# A minibinder on the sheet of a BON domain

A phenylalanine stands out on one strand of our target, a BON domain-containing protein from Gammaproteobacteria. It shares the site with aliphatic side chains, lysines and glutamates.

The target sequence is: NELQVMAPSSLLARNNDAWLTTKVKSQMIADASIPGSRIKVVTENGIVFLLGLVTQDEANRATNLVQGESGVQKIVKLFEYID

The starting minibinder, 94 residues long, is: GLEAILAVFRELRDAAIAAGVDGPYADRVARLGSRVVRGEMEEPLSPEEILATFRAAARMFLDYAEEHGIRVDERRLSRDHERLTRRLEAILNQ

Here is the predicted structure of the unmutated complex.
Amino acid sequence: NELQVMAPSSLLARNNDAWLTTKVKSQMIADASIPGSRIKVVTENGIVFLLGLVTQDEANRATNLVQGESGVQKIVKLFEYID
Amino acid sequence: GLEAILAVFRELRDAAIAAGVDGPYADRVARLGSRVVRGEMEEPLSPEEILATFRAAARMFLDYAEEHGIRVDERRLSRDHERLTRRLEAILNQ
């Protein structure tokens, strides 16, 4: 029996890295050079997914901030660039 | 293969729409998943990372619904997600 037979709603809730997401979101909101309100952060198993409609420079700044946070194993950049 | 993995991501999009998630948002999330699966990232993703992307997509749908006060049939979406997760795992283990 693999993990797939667990109740689906509890599985979705339990695989959320809420502490890391909160930490990253808080840092982005605190940094005026990063358009935190336009960047969506999702974490799974220490992998940080970054989404948003941003410039390449904004994406680079957000990525650098996330790379500096403990607990991040990998960053997957899913930005859509406006420039 | 690749087409089988992409089909699972499309079915998750369809399941989210059926559960009440906004169609344009579901399409956007599916497009992002497609980019990941097609290897349009700097480095190829491992099977574990592809599964993590699939779960991240489901999380995005739930987060969106919560943020916008959209009533989503969470039991239906969770059931479909679990079925699709099992299918994705089988594909990735081939």

Binder helix 3 lies across that phenylalanine, target F49, and reaches target V42 and L51, while helix 2 and the following loop meet target K77 to F79. All structures and binding effects here are computed, and none has been tested experimentally. Substitutions are always in the binder, and each mutant is built on the running best.

## E67A and E82K

The predicted outcome of E67A with E82K is a loss of binding. Neither glutamate holds a steady target contact, yet the mutant cannot be placed reliably. The binder becomes less negative, which might matter, but the contacts offer no explanation.

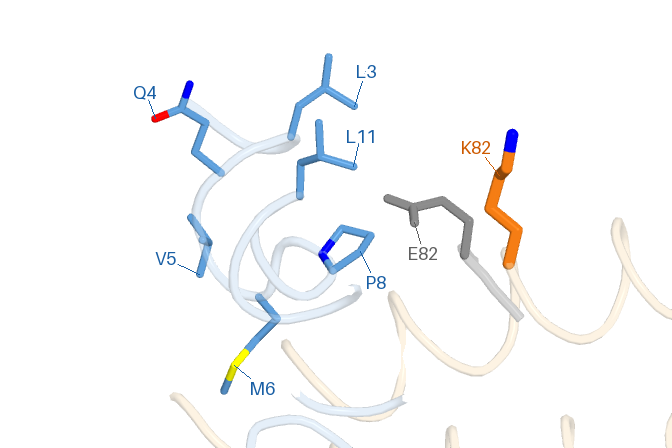
E82K near target Q4, V5 and M6, with the old side chain gray, the new one orange and target residues blue. Dashes in these pictures mark polar contacts in a single prediction; the text counts only contacts that most of the models share.

## S78A and E82Q

Against the target, S78A with E82Q makes for an essentially unchanged binder in the model. On helix 4, A78 rests against target L12, which the serine only grazes, and Q82 brushes target Q4. Binder V36 and R59 also pick up contacts, without evident benefit, so the starting design stays.

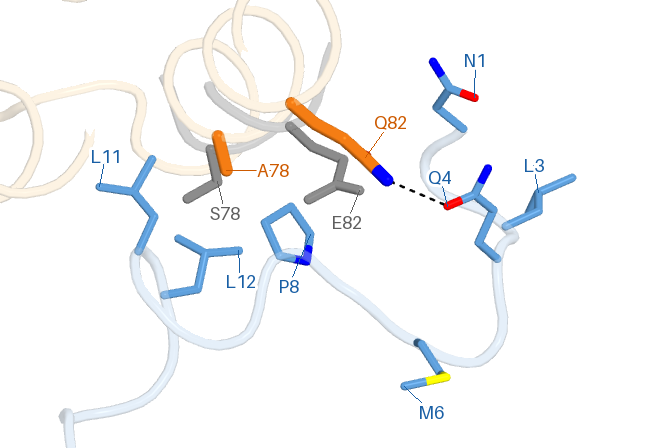
S78A and E82Q beside target Q4, L11 and L12.

## R35M and E42Q

The complex bearing R35M and E42Q is predicted to be looser than with the running best. Binder R35 donates a hydrogen bond to the target F79 backbone, and binder E42 pairs with target K77. Methionine cannot donate that bond and glutamine has no charge, so either could explain why no dependable pose emerges.

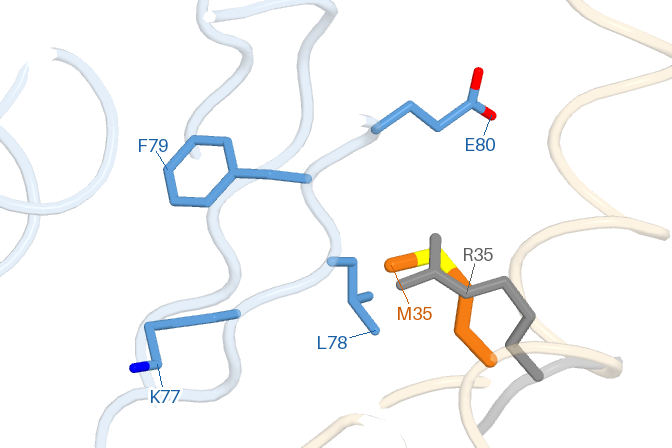
R35M beside target K77, L78, F79 and E80.

## E42R and S78W

E42R with S78W is expected to make a looser binder. The model no longer settles on a placement. Arginine puts a positive charge where glutamate pairs with target K77, and tryptophan may crowd target S9 and L12, though we cannot separate the two effects.

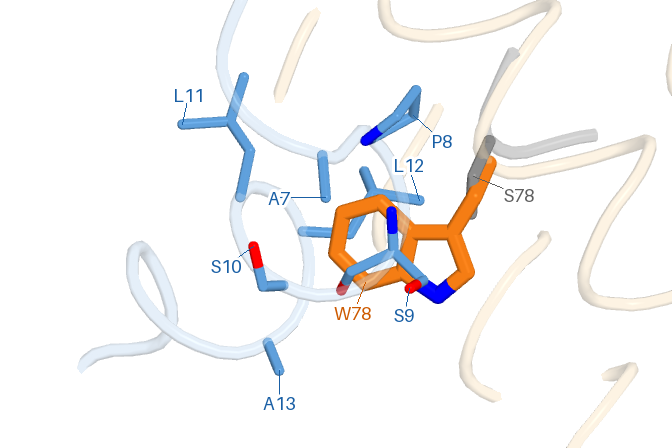
S78W laid onto the earlier design's pose, beside target A7 through A13.

## M60H and L62Q

Of the running best and the M60H/L62Q mutant, the better predicted binder is the running best. Binder M60 lies against target V42 and L51, whereas binder L62 has no lasting target partner. The mutant's position is uncertain. A polar ring probably suits that greasy patch poorly, although losing the leucine could also unsettle the binder's fold.

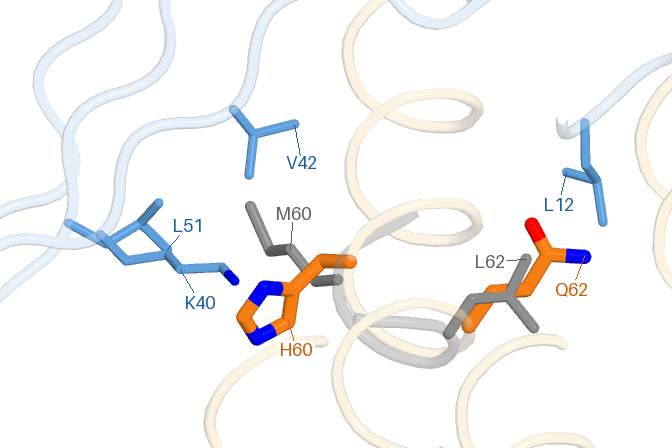
M60H and L62Q laid onto the earlier design's pose, with target L12, K40, V42 and L51.

## A52R and E82I

With A52R and E82I, the modeled association seems to deteriorate. Binder A52 sits against target E44, while binder E82 has no steady contact. Arginine might look a natural partner for E44, but no convincing complex forms, perhaps because there is too little room.

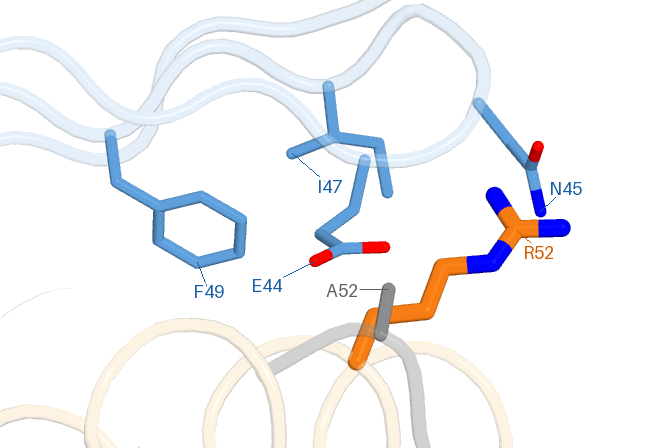
A52R beside target E44, N45, I47 and F49.

## R79Q and R86M

The computed outcome of R79Q with R86M is no real change in binding. Neither helix 4 position engages the target consistently, before or after, so these charges appear dispensable. The pair is not carried forward.

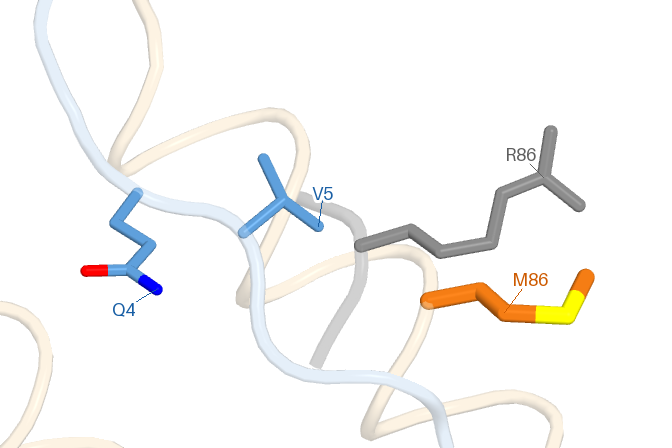
R86M near target Q4 and V5.

## R59L and S78H

R59L with S78H makes for a worse predicted binder. Binder R59 leans on target V42, and binder S78 skims target S9 and L12; the mutant has no trustworthy pose. Branched leucine may lack the reach of arginine's long stem, or histidine may be too bulky where alanine is tolerated.

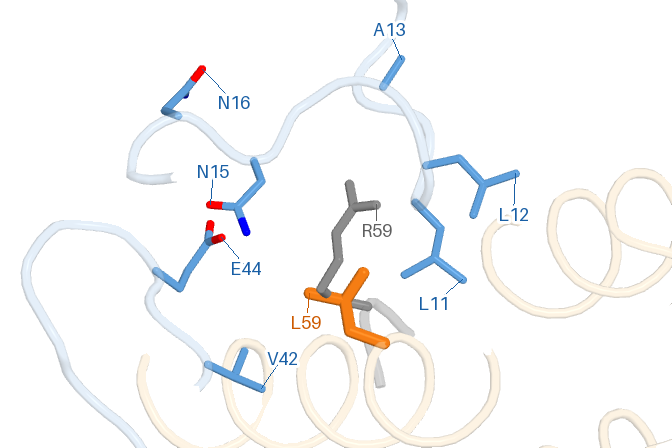
R59L among target L12, A13, V42 and E44.

## M41E and E42D

The complex bearing M41E and E42D is predicted to be far tighter than with the running best. In the binder loop, M41 lies on target L78, but E41 lies along target K77 and Y81 and hydrogen-bonds to the tyrosine. The shorter D42 keeps the salt bridge to target K77.

The pose shifts as well. Binder Y25 replaces L32 on target L51, binder V36 meets target V76, and binder A52 reaches target F49. The acidic loop plausibly matches this polar edge and seats the helices better, though the credit belongs to the pair. This mutant becomes the running best.

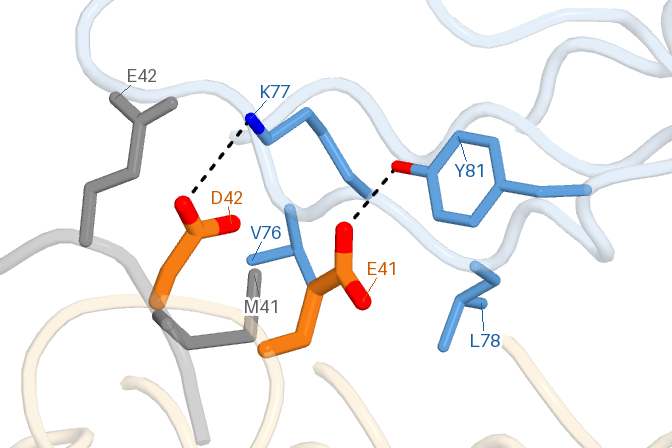
M41E and E42D beside target V76, K77, L78 and Y81.

## L45G and N93M

L45G with N93M is expected to make a much looser binder. Binder L45 grazes target K74 and V76, and binder N93 hydrogen-bonds to the target L3 backbone; neither replacement keeps a contact. The binder moves, losing the hold of Y25 on target L51, V36 on target V76 and R31 on target E80. Glycine may slacken the loop, and methionine lacks asparagine's hydrogen-bonding amide.

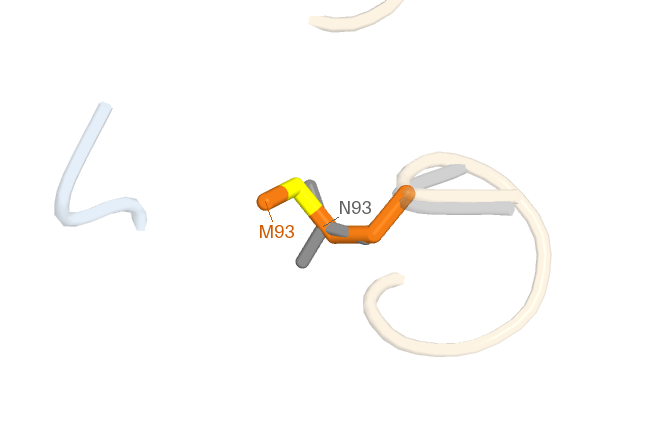
N93M, with the old binder laid onto the new pose and no target residue close enough to draw.

## R31I and A56L

Of the running best and the R31I/A56L mutant, the model prefers the running best by a wide margin. I31 forfeits the salt bridge to target E80. L56 touches target V42 as well as F49, but the pose shifts, taking binder M60 off target V42 and L78, and binder Y25 off target L51. The leucine may act as a wedge, compounding the lost charge.

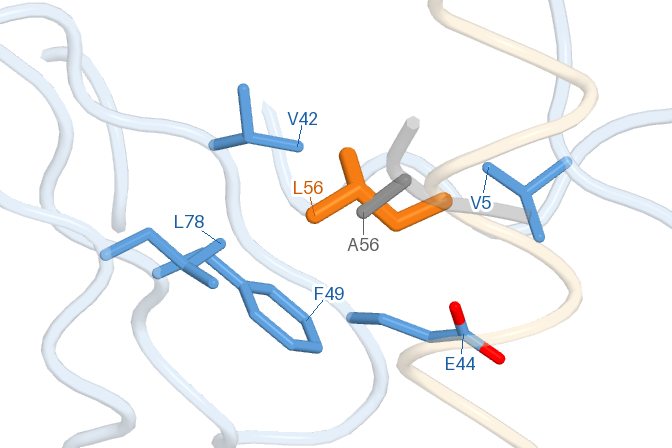
A56L among target V42, E44, F49 and L78.

## E43M and A56P

With E43M and A56P, the predicted association deteriorates sharply, leaving no well-defined complex. Methionine cannot keep the salt bridge from binder E43 to target K74. Proline, lacking a backbone NH, probably distorts helix 3 just where it crosses target F49.

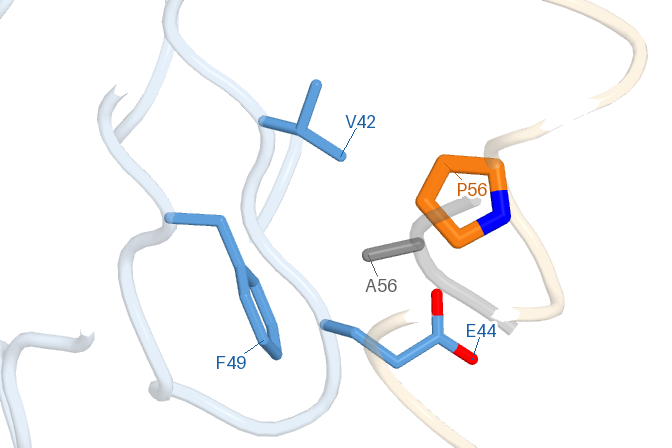
A56P beside target V42, E44 and F49.

## R31Q and R35K

The predicted outcome of R31Q with R35K is a large loss of binding. Binder R31 pairs with target E80, and binder R35 bonds to the target F79 backbone. Neither replacement engages steadily, and binder Y25 leaves target L51. Lysine retains the charge, so that backbone bond may require arginine's reach and geometry.

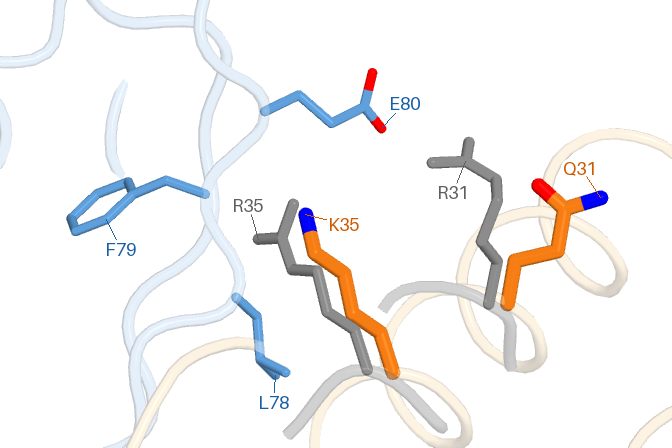
R31Q and R35K beside target L78, F79 and E80.

## E41L and D42E

E41L with D42E makes for a far worse binder in the model. L41 merely brushes target V76 and K77, the bond to target Y81 disappears, and E42 misses target K77. In the shifted pose, binder Y25, R31 and R35 lose contacts too. Since E42 does form the salt bridge in the starting design, I suspect position 41, though this mutant cannot prove it.

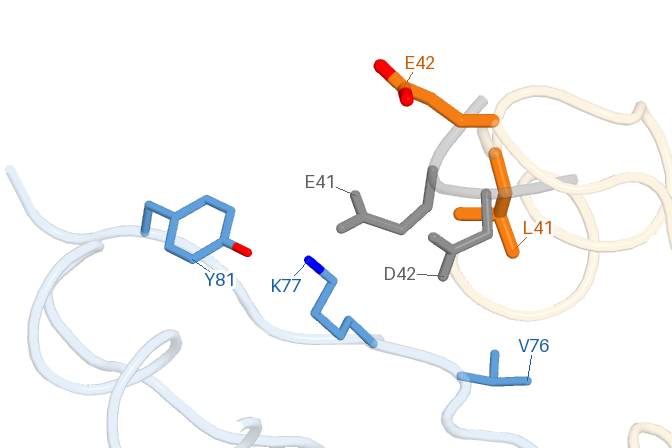
E41L and D42E beside target V76, K77 and Y81.

## E49D and E89F

The complex bearing E49D and E89F is computed to be looser than with the running best. D49 keeps the salt bridge to target K74 but loses target I47, and F89 gives up a faint touch on target L3 and V5. Despite new contacts elsewhere, packing on target F49 and Y81 thins, and binder M60 leaves target L51. Glutamate's extra methylene may matter at position 49.

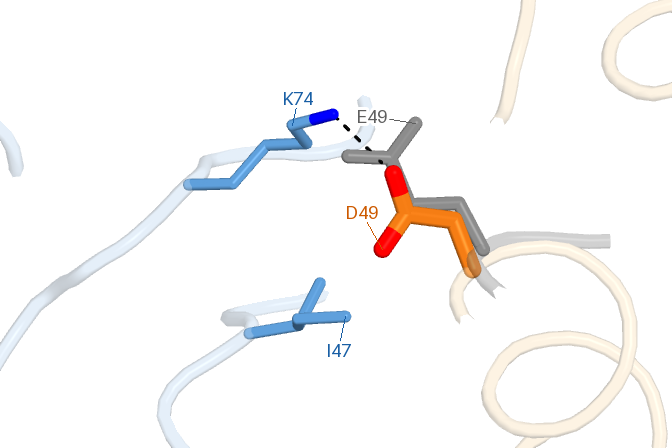
E49D beside target I47 and K74.

## L32Q and F61L

L32Q with F61L is expected to make a tighter binder. Where L32 rests on target L78, Q32 also reaches target L51, and binder M60 gains target K40. Unbranched glutamine may lie more easily across these leucines. Position 61 has no steady target contact either way but could adjust the binder's internal packing, so neither substitution gets sole credit. Both enter the running best.

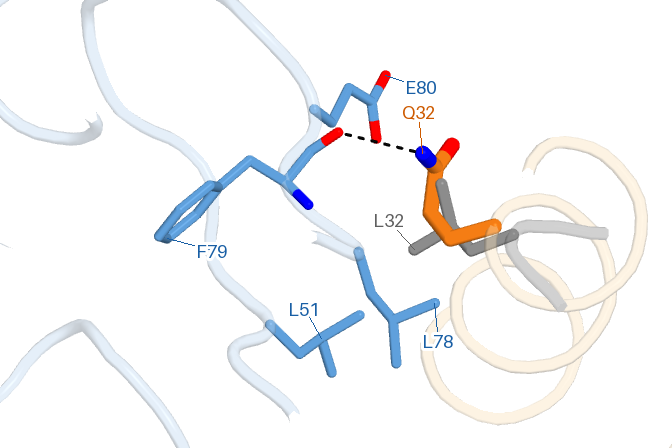
L32Q beside target L51, L78, F79 and E80.

## R28Y and V36A

Of the running best and the R28Y/V36A mutant, neither is predicted to bind better. Y28 trades a salt bridge to target E80 for packing on target L51, L53 and E80 and a hydrogen bond to the target G52 backbone. Binder Q32 gains a bond to the target L78 backbone, but A36 scarcely reaches target V76 and L78, which valine covers. Gains and losses may cancel, and the running best stays.

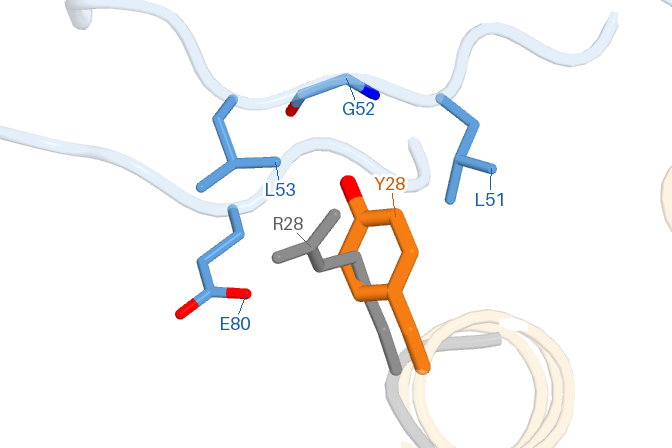
R28Y beside target L51, G52, L53 and E80.

## R28Y and E43P

With R28Y and E43P, the modeled association seems to weaken. Binder Y28 and Q32 make the same backbone bonds, though the tyrosine misses target L53, and P43 loses a light touch on target K74. Proline may constrain the loop unfavorably, or the lost R28 salt bridge may count; the tyrosine is never tested alone.

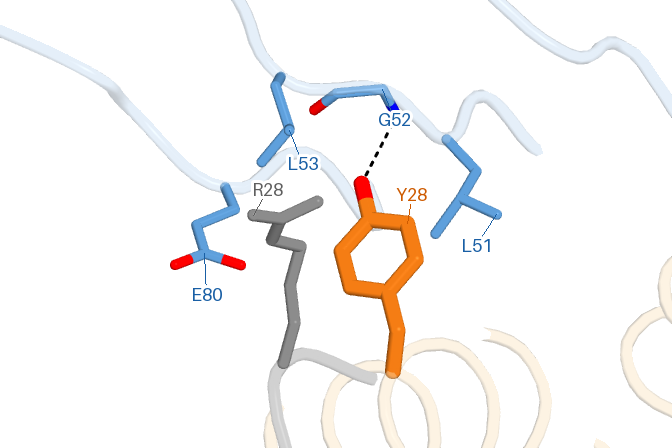
R28Y with target L51, G52, L53 and E80 around it.

## What this target wants

The best design overall carries L32Q, M41E, E42D and F61L, and is predicted to bind far better than the start.

Its sequence is: GLEAILAVFRELRDAAIAAGVDGPYADRVARQGSRVVRGEEDEPLSPEEILATFRAAARMLLDYAEEHGIRVDERRLSRDHERLTRRLEAILNQ

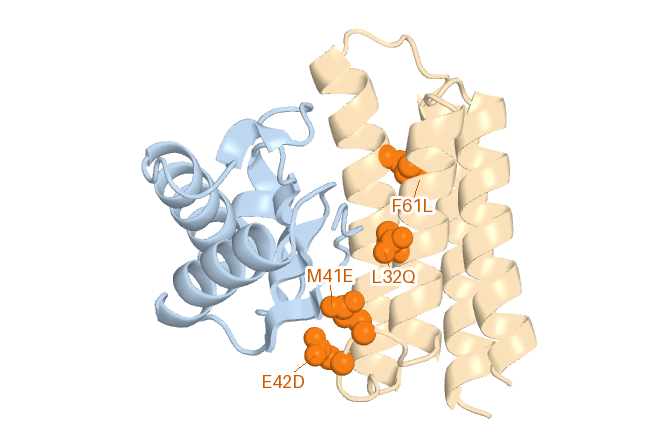
The final complex, with the target pale blue, the binder pale orange and the side chains changed from the start as orange spheres.

The predictions favor a close fit over target V42, F49, L51, V76 and L78. Small binder residues A52, T53 and A56 cover the phenylalanine, flexible M60 spreads across the patch, and Y25, Q32, V36 and R59 complete the packing.

Around that center, they favor complementary charge: binder E41 at target K77 and Y81, E49 beside target K74, D63 and E67 at target K40, and R28 and R31 at target E80. The largest predicted gain comes with the acidic loop pair E41 and D42, although only E41 keeps a steady contact in the final model.

Because substitutions come in pairs, the cautions are inferences. The models argue against bulk at binder positions 52 and 56, histidine at 60, a hydrophobic residue at 41, proline or glycine in the contacting loop, proline in helix 3, and replacing R31 and R35. Added contacts alone do not ensure better predicted binding, especially when existing packing or charge pairs are given up for them.